A tryptophan sits beside a histidine on the surface of our target, a methyltransferase domain protein from Paenibacillaceae, and offers its broad ring to an 83-residue helical minibinder. However plausible they seem, the structures and binding effects that follow are all computed, and none is measured.

The target sequence: MTTDFGKVSGDYAKYRDALPDLLFRQLKARGTDFGGRKGLDLGAGTGIFTRALAERGAEVTGIEPSAELIEAAVAQTRQAGMEPIPYVQAAAEEFRLPGTYSFVTAVRAWHWFDRGRTLGNIRRHLMPGGSLIVINSVFESTSEAVRLTFRILKENGIVLKPAGSNAEVRERRSGFPVNWFEEWERHGFRLRHEWEQAYTLAYTHEDWCGKIRSVSWLANESNELRMKVSGELLRNLSDFDAAVLPIPHKYSVAVLTLES

The starting binder: MLDENVQDWVERKMEELKKIEKEDIEEFEKNFKKLMKENLEAMDEVMDKNPKAFDILLEFWQNLDDAYFRYQLRKMRREEEKQ

Folding the sequences together gives this model.
């Protein structure tokens, strides 16, 4: 039963946190290469990005507070036939490790942290001139499959009736809340690069439907409704002429260096 | 919610999510259901009207989904320990 951590985390990792090789080529083109460098991956989760760093020659340690996620990350490394990657069970705000590191990454994790405390802790562990790399990724609203999914949820009563809206949006800069840039600067980090990049993740129709059955959108619903929604979604996806759904995403990258 | 800046709303809801994730499994289940419902309602309200707001709410949905995944792992661990 809990031996399913590897399987569950594998499906999760494949379709949510995988970032394309293009990201690493763009980082290298901008002066960030991980090969042969010692680093920390904060909020490592099931280890998707941690493994990607190790595959590119980094001496990386994952920092993750969840014992369950670490167990999944270790299982995924073994299943990939890779050498073991060290994980430390700790919060990004609180870990203490000997030595200093040349880089720190946070992928889809920065918003979970107490950002001021984490920046302070990064300064303790990052060598002068070392790099902090913050990466987010999101679905894009232009995805027909995502919009179809929400319409089917609505038709099944899962999303309650809304009122009209004139909602404002606080300005974002390169996909990050603008206040994060001020926080980084105040803690002695200099921004070197910032950019966004569109990319896609591929889901089979079955994988997308399976995801919808099992994830948070239907967390409170009866099994009958879950199967009804999944079935409706699968039928409607047949109108997409491809066996694989390219789900558009965008990643956002900030590369910073610690000023001495 | 929609008379308010969506980024500010999401930041407050993110703090709620962080707090409930520290609760035991039963309290998390209850409070998460409320929070997910609120986000889905907000997303539906803006989906055809404000793409920037929708993208911010979709990003928060990803965070909700990550927390749900961690809860599933915790629940599996607890069920194992009862056997």
């Amino acid at each position: 039963m809990t031996t399913d951590f590897g399987k569950v985390s594998g499906d999760y990792a494949k379709y949510r946190d995988a970032l394309p090789d293009l990201l690493f080529r763009q980082l290298k083109a901008r002066g960030t290469d991980f090969g042969g460098r010692k680093g920390l991956d904060l909020g490592a989760g099931t280890g998707i990005f941690t493994r990607a760093l190790a595959e590119r020659g980094a001496e990386v340690t994952g920092i993750e507070p969840s014992a369950e996620l670490i167990e999944a990350a270790v299982a995924q490394t073994r299943q990939a036939g890779m050498e073991p990657i060290p994980y430390v069970q700790a919060a990004a705000e609180e870990f203490r490790l000997p030595g200093t590191y040349s880089f720190v990454t946070a992928v889809r994790a920065w918003h979970w942290f107490d950002r001021g405390r984490t920046l302070g802790n990064i300064r303790r562990h990052l060598m002068p001139g070392g790099s902090l790399i913050v990466i987010n990724s999101v679905f894009e609203s232009t995805s027909e499959a995502v919009r179809l999914t929400f319409r089917i949820l609505k038709e099944n009563g899962i999303v309650l009736k809304p009122a009209g809206s004139n909602a404002e949006v606080r300005e974002r800069r390169s996909g990050f809340p603008v206040n994060w840039f001020e926080e980084w600067e105040r803690h002695g980090f200099r921004l070197r690069h910032e950019w966004e990049q569109a990319y896609t993740l591929a889901y089979t129709h079955e994988d997308w439907c399976g995801k919808i059955r099992s994830v948070s959108w239907l967390a409170n619903e009866s099994n009958e409704l879950r199967m009804k929604v999944s079935g409706e979604l699968l039928r409607n996806l047949s109108d997409f002429d491809a066996a694989v759904l390219p789900i558009p995403h965008k990643y956002s990258v900030a590369v910073l260096t610690l000023e001495s | 919610m929609l008379d308010e800046n969506v980024q500010d709303w999401v930041e407050r809801k993110m703090e709620e999510l962080k707090k409930i994730e520290k609760e035991d499994i039963e309290e998390f289940e209850k409070n998460f259901k409320k929070l997910m419902k609120e986000n889905l309602e907000a997303m539906d309200e803006v989906m055809d009207k404000n793409p920037k707001a929708f993208d911010i709410l979709l990003e928060f949905w990803q965070n909700l989904d990550d927390a749900y995944f961690r809860y599933q792992l915790r629940k599996m661990r607890r069920e194992e320990e009862k056997q």

Each candidate makes one or more swaps in the incumbent, the best binder so far, and is compared with it.

## Position 67

Q: Could you say whether Ala67Pro is a favourable change for binding the target?

A: No, it is predicted to be unfavourable. Ala67, in the binder's third helix, only grazes target Trp112. Proline rests against target Tyr12 and Leu69, but the pose shifts, and binder Lys18 and Asp55 lose hydrogen bonds to the target backbone. Proline lacks the amide hydrogen that a helix relies on, so it probably distorts this one. The starting design remains the incumbent.

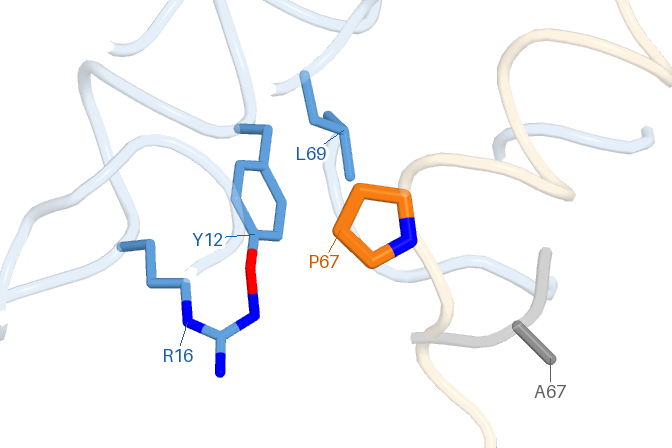
Ala67Pro near target Tyr12, Arg16 and Leu69, with the old binder laid onto the new pose, the old side chain gray, the new one orange and target residues blue. These views use one predicted model apiece and draw its polar contacts as dashes; the discussion ignores those that don't recur across predictions.

## Positions 11 and 69

Q: Is Glu11Asn with Phe69Ser harmful or helpful?

A: Harmful, the prediction suggests. Phe69, on the binder's third helix, nestles among target Val8, Tyr12, Thr46 and Leu69, whereas serine reaches only Tyr12. Glu11, on the first helix, has only glancing contact to give up. Losing the ring is therefore the likelier cause, though the swaps are not tested separately. Neither is kept.

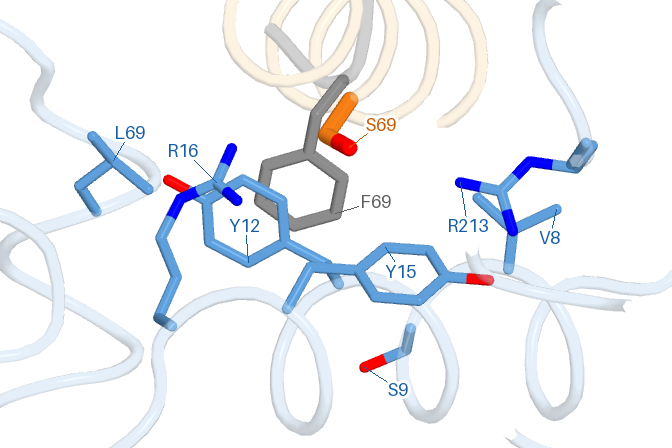
Phe69Ser with target Val8, Tyr12 and Leu69.

## Position 40

Q: Would the Leu40Lys candidate outcompete the incumbent for the target?

A: No, it would be expected to lose. Leu40, on the binder's second helix, lies against target Phe150 and Val159. Lysine leaves both and touches target Ile158 instead. A charged tip presumably suits this greasy patch poorly, and we keep leucine.

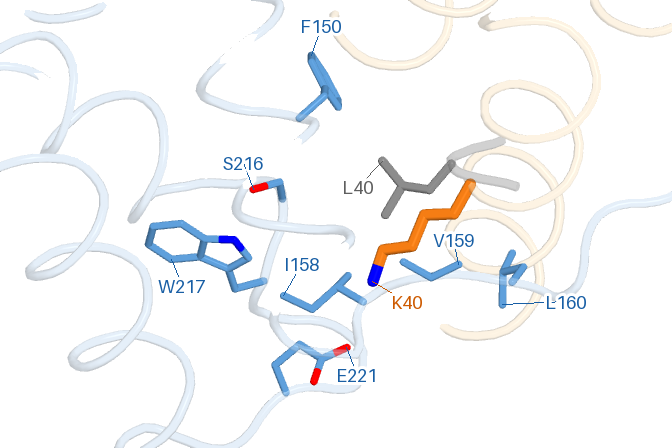
Leu40Lys with target Phe150, Ile158 and Val159.

## Position 36

Q: How would you categorise Met36Asn: affinity-enhancing, affinity-reducing or affinity-neutral?

A: Affinity-enhancing, as modelled. Methionine at this second-helix position makes no lasting contact, while asparagine hydrogen-bonds to the backbone of target Ser216. Loops often leave backbone groups free for an amide to pair with, which may explain the gain, although contacts elsewhere also rearrange. This candidate becomes the incumbent.

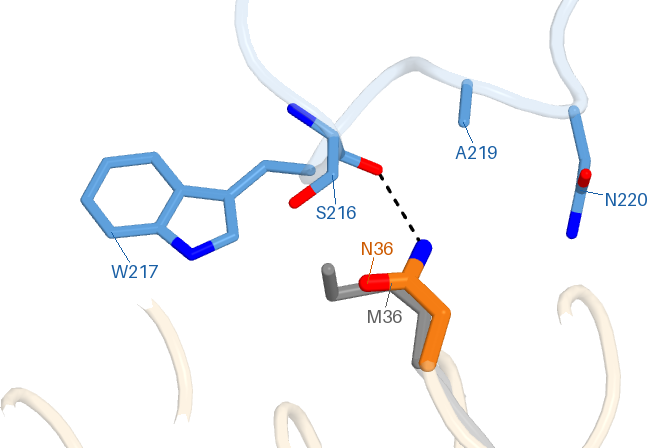
Met36Asn with target Ser216, Trp217, Ala219 and Asn220.

## Positions 8 and 61

Q: Do Asp8Tyr and Trp61His make this a weaker binder?

A: Yes, weaker by prediction. Asp8, on the binder's first helix, forms a salt bridge with target Arg170, and tyrosine finds no steady partner. On the third helix, histidine keeps tryptophan's hydrogen bond to target Ser216 and its contact with Trp217, but no longer reaches Phe139 or Val215. Binder Asp65 and Asp66 also lose salt bridges. Either swap could be responsible, and both are dropped.

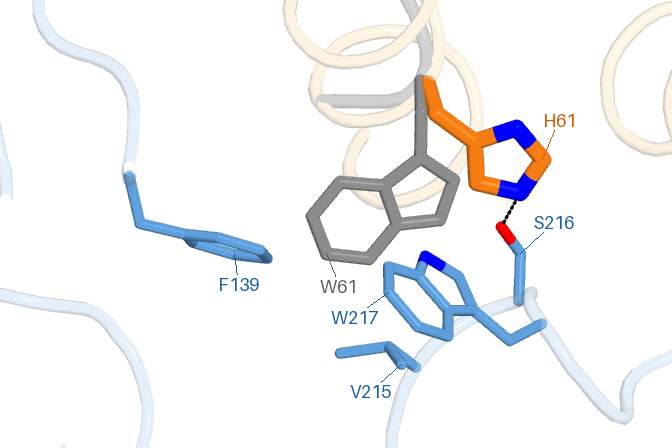
Trp61His with target Phe139, Val215, Ser216 and Trp217.

## Position 70

Q: So if we introduce Arg70Asp, does binding go down?

A: No, computed binding holds about steady. Arg70, on the binder's third helix, leans on target Leu69 and Trp112. Aspartate keeps the leucine contact and hydrogen-bonds to target Ser66, but leaves the tryptophan and brings its negative charge close to target Glu68. Gains and costs seem to cancel, and the incumbent stays.

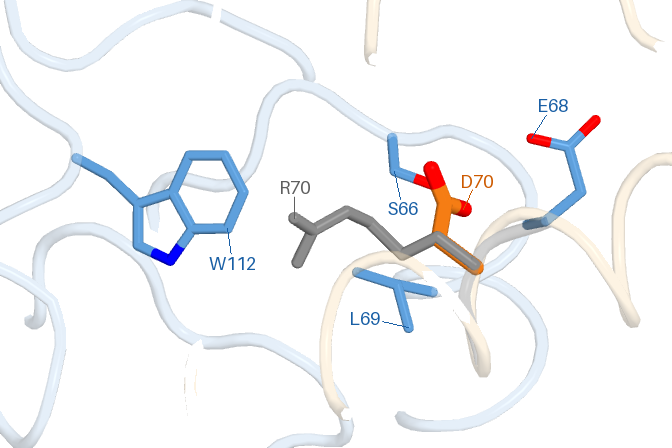
Arg70Asp with target Ser66, Glu68, Leu69 and Trp112.

## Positions 14 and 73

Q: Would you call Met14Val with Leu73Ile a favourable change?

A: No, the prediction is strongly unfavourable. Met14, on the binder's first helix, covers target His111 and Trp112, and Leu73, on the third, meets target Phe5, Val8, Glu68 and Leu69. The candidate cannot be placed reliably, so we have no new contacts to read. Both replacements branch next to the backbone, which may spoil the fit and is generally less comfortable in a helix. We keep neither.

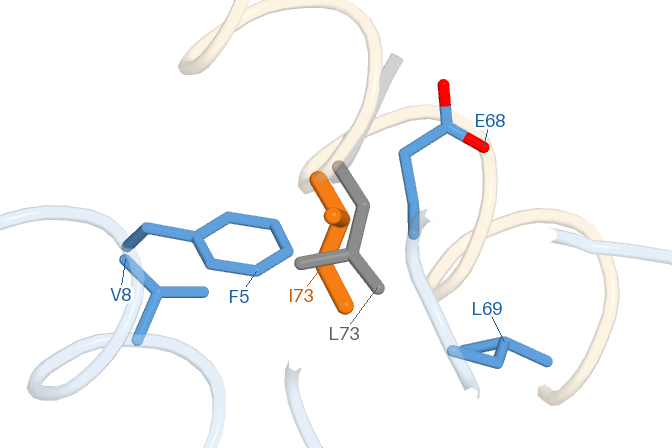
Leu73Ile with target Phe5, Val8, Glu68 and Leu69.

## Positions 45 and 61

Q: Is Glu45Ala with Trp61Gln harmful or helpful?

A: Helpful, apparently, and by a large predicted margin. On the binder's second helix, alanine keeps glutamate's contact with target Pro162 but gives up a hydrogen bond to Ser165. Gln61 preserves the bond to target Ser216 and the contact with Trp217, while letting go of Phe139 and Val215. Elsewhere, the backbone of binder Met47 gains a hydrogen bond to target Arg147.

These contacts hardly explain so large a gain. Histidine at 61 has the same partners in a losing candidate, so the difference may lie in the accompanying swaps, or in how readily alanine and glutamine form helices. Both swaps pass into the new incumbent.

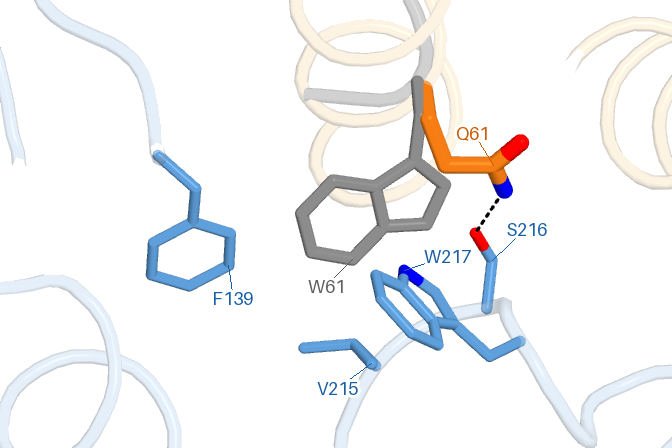
Trp61Gln with target Phe139, Val215, Ser216 and Trp217.

## Positions 51 and 63

Q: Would a candidate with Pro51Ser and Asn63Leu outcompete the incumbent?

A: No, it is expected to lose badly. Pro51, at the start of the binder's third helix, just brushes target Ser141, while binder Asn63 touches target Trp112 and hydrogen-bonds to it. No trustworthy pose emerges after the swaps. Leucine's side chain cannot make that bond, and serine may loosen the start of the helix, but we cannot separate the effects. The incumbent stands.

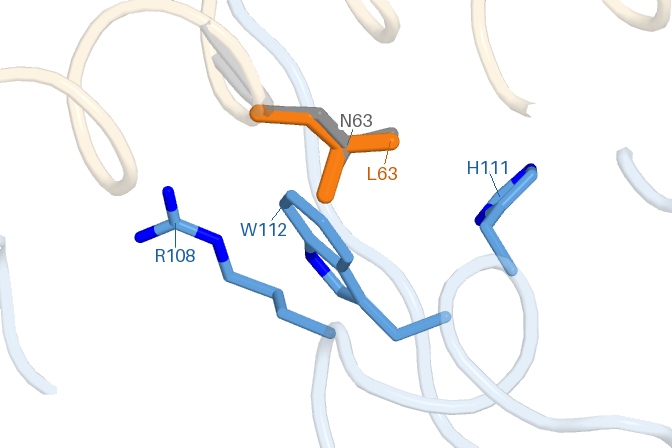
Asn63Leu, with the candidate laid onto the earlier design's pose, near target Arg108, His111 and Trp112.

## Position 55

Q: Where does Asp55Glu belong: affinity-enhancing, affinity-reducing or affinity-neutral?

A: Affinity-neutral, as computed. Asp55, on the binder's third helix, hydrogen-bonds to the backbone of target Ser141. The longer glutamate forms a salt bridge with target Lys250 instead. This looks like an even trade, and the candidate is not adopted.

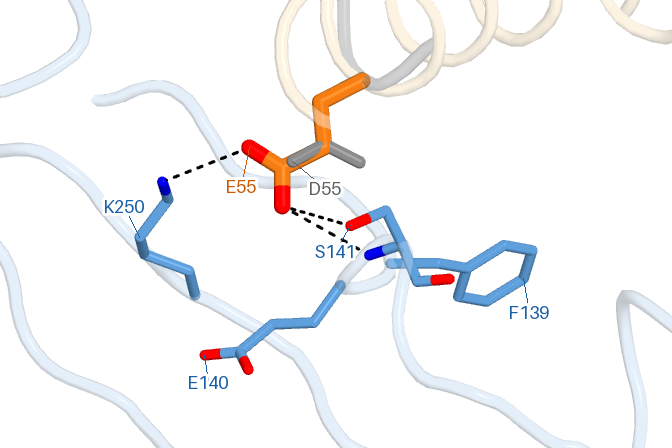
Asp55Glu with target Glu140, Ser141 and Lys250.

## Positions 36, 44 and 55

Q: Do Asn36Gln, Asp44Ile and Asp55Glu together make a weaker binder?

A: No, a stronger one, by prediction. Binder Gln36 hydrogen-bonds to the side chain of target Ser216, where asparagine uses its backbone. Ile44, on the binder's second helix, gives up aspartate's salt bridge with target Lys154 but still lies against that lysine, Phe150 and Val159. Binder Glu55 again trades target Ser141 for Lys250, and touches Val138, though it sits near the like charge of Glu140.

Isoleucine plausibly suits its largely nonpolar surroundings better than aspartate. Since Asp55Glu alone is neutral, the gain probably comes from the other swaps or from the combination. All three enter the incumbent.

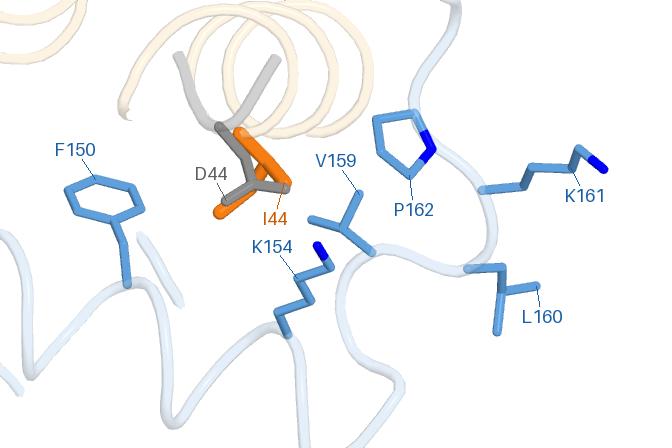
Asp44Ile with target Phe150, Lys154 and Val159.

## Position 65

Q: If we now introduce Asp65Ile, does binding go down?

A: Yes, predicted binding drops. Asp65, on the binder's third helix, touches target Val215 and hydrogen-bonds to Ser216 and Trp217 in the same loop. Isoleucine keeps the valine contact and adds target Tyr15, but its side chain cannot hydrogen-bond. The added packing apparently fails to repay that loss, so aspartate stays.

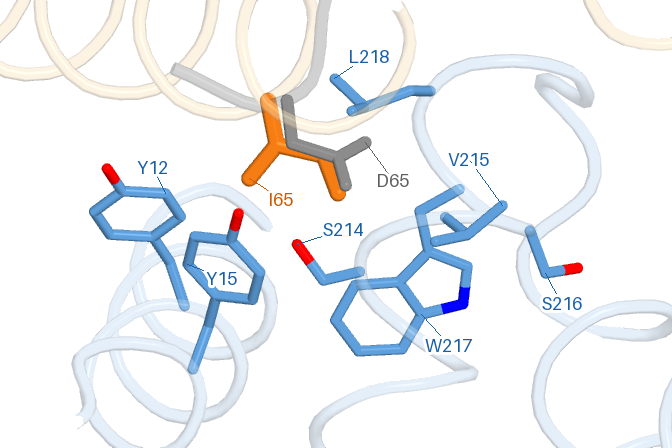
Asp65Ile with target Tyr15, Val215, Ser216 and Trp217.

## Positions 32, 59 and 80

Q: May I ask whether Phe32Leu, Glu59Arg and Glu80Phe add up to a favourable change?

A: No, they are modelled as highly unfavourable. Glu59, on the binder's third helix, hydrogen-bonds to target His111 and pairs with Arg172. Arginine finds a salt bridge with target Glu196, but puts positive charge beside target Arg172 and Lys250. On the second helix, Leu32 loses phenylalanine's contact with target Ser216. Near the binder's end, Glu80 scarcely meets the target, and Phe80 finds no stable contact. The charge reversal is the leading suspect, though it is not isolated. None is carried forward.

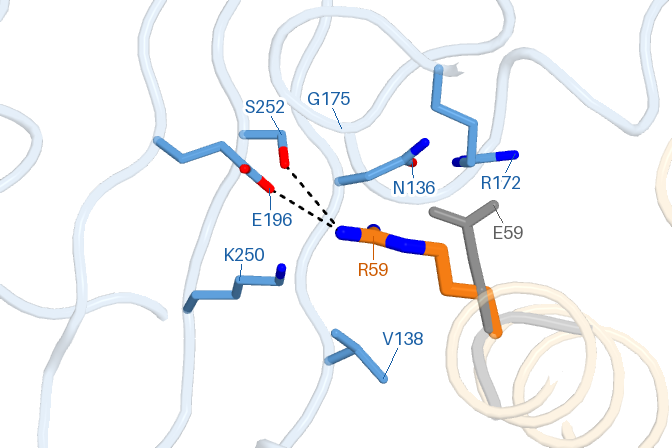
Glu59Arg with target Val138, Arg172, Glu196 and Lys250.

## Positions 47 and 54

Q: Is Met47Tyr with Phe54Asp harmful or helpful?

A: Very harmful, on the prediction. Binder Met47 and Phe54 converge on target Phe150 from the second and third helices, with the methionine also touching target Arg151 and the phenylalanine target Ser141 and Val146. The candidate has no dependable pose. Aspartate may bury a charge in this nonpolar cluster, and tyrosine may crowd it. The incumbent is unchanged.

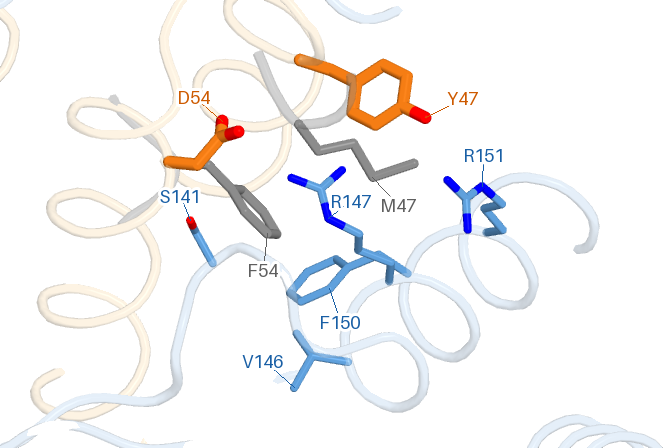
Met47Tyr and Phe54Asp, with the candidate laid onto the earlier design's pose, near target Val146, Phe150 and Arg151.

## What the target wants

The best design overall comes from the Asn36Gln, Asp44Ile and Asp55Glu candidate. It differs from the start by Met36Gln, Asp44Ile, Glu45Ala, Asp55Glu and Trp61Gln, and is predicted to bind far better.

Its sequence: MLDENVQDWVERKMEELKKIEKEDIEEFEKNFKKLQKENLEAMIAVMDKNPKAFEILLEFQQNLDDAYFRYQLRKMRREEEKQ

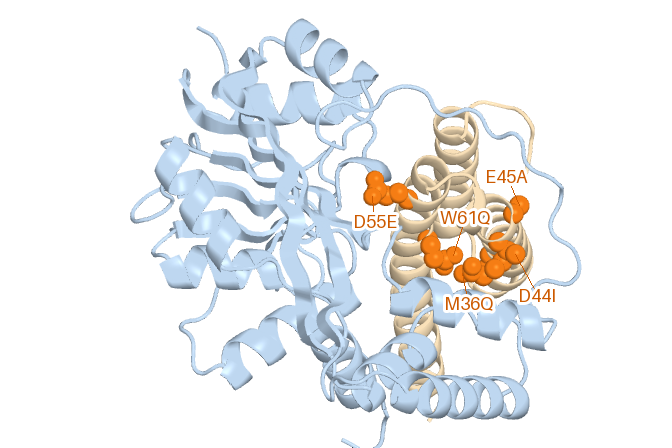
The whole final complex, with the target pale blue, the binder pale orange and side chains that differ from the start as orange spheres.

The predictions favour nonpolar side chains on three patches. Binder Leu40, Ile44, Met47 and Phe54 surround target Phe150; binder Phe69 and Leu73 cover the surface around target Val8; and binder Met14 rests on target His111 and Trp112. Apart from Leu40, the evidence for these comes from combined swaps.

Around those patches they favour polar partners: binder Gln36, Gln61 and Asp65 for the target's Ser216 loop, binder Asn63 for target Trp112, and an acid at 59 for target Arg172. Alanine serves at 45 alongside Gln61, position 55 accepts either acid, and 70 tolerates arginine or aspartate.

They argue against proline within the third helix, charges at 40 or 54, a positive charge at 59, shrinking Phe69, and introducing valine at 14 together with isoleucine at 73. Finally, the neighbours decide what a swap is worth: replacing aspartate with isoleucine is part of a predicted gain at 44, on a greasy surface, and a predicted loss at 65, where the target offers hydrogen bonds.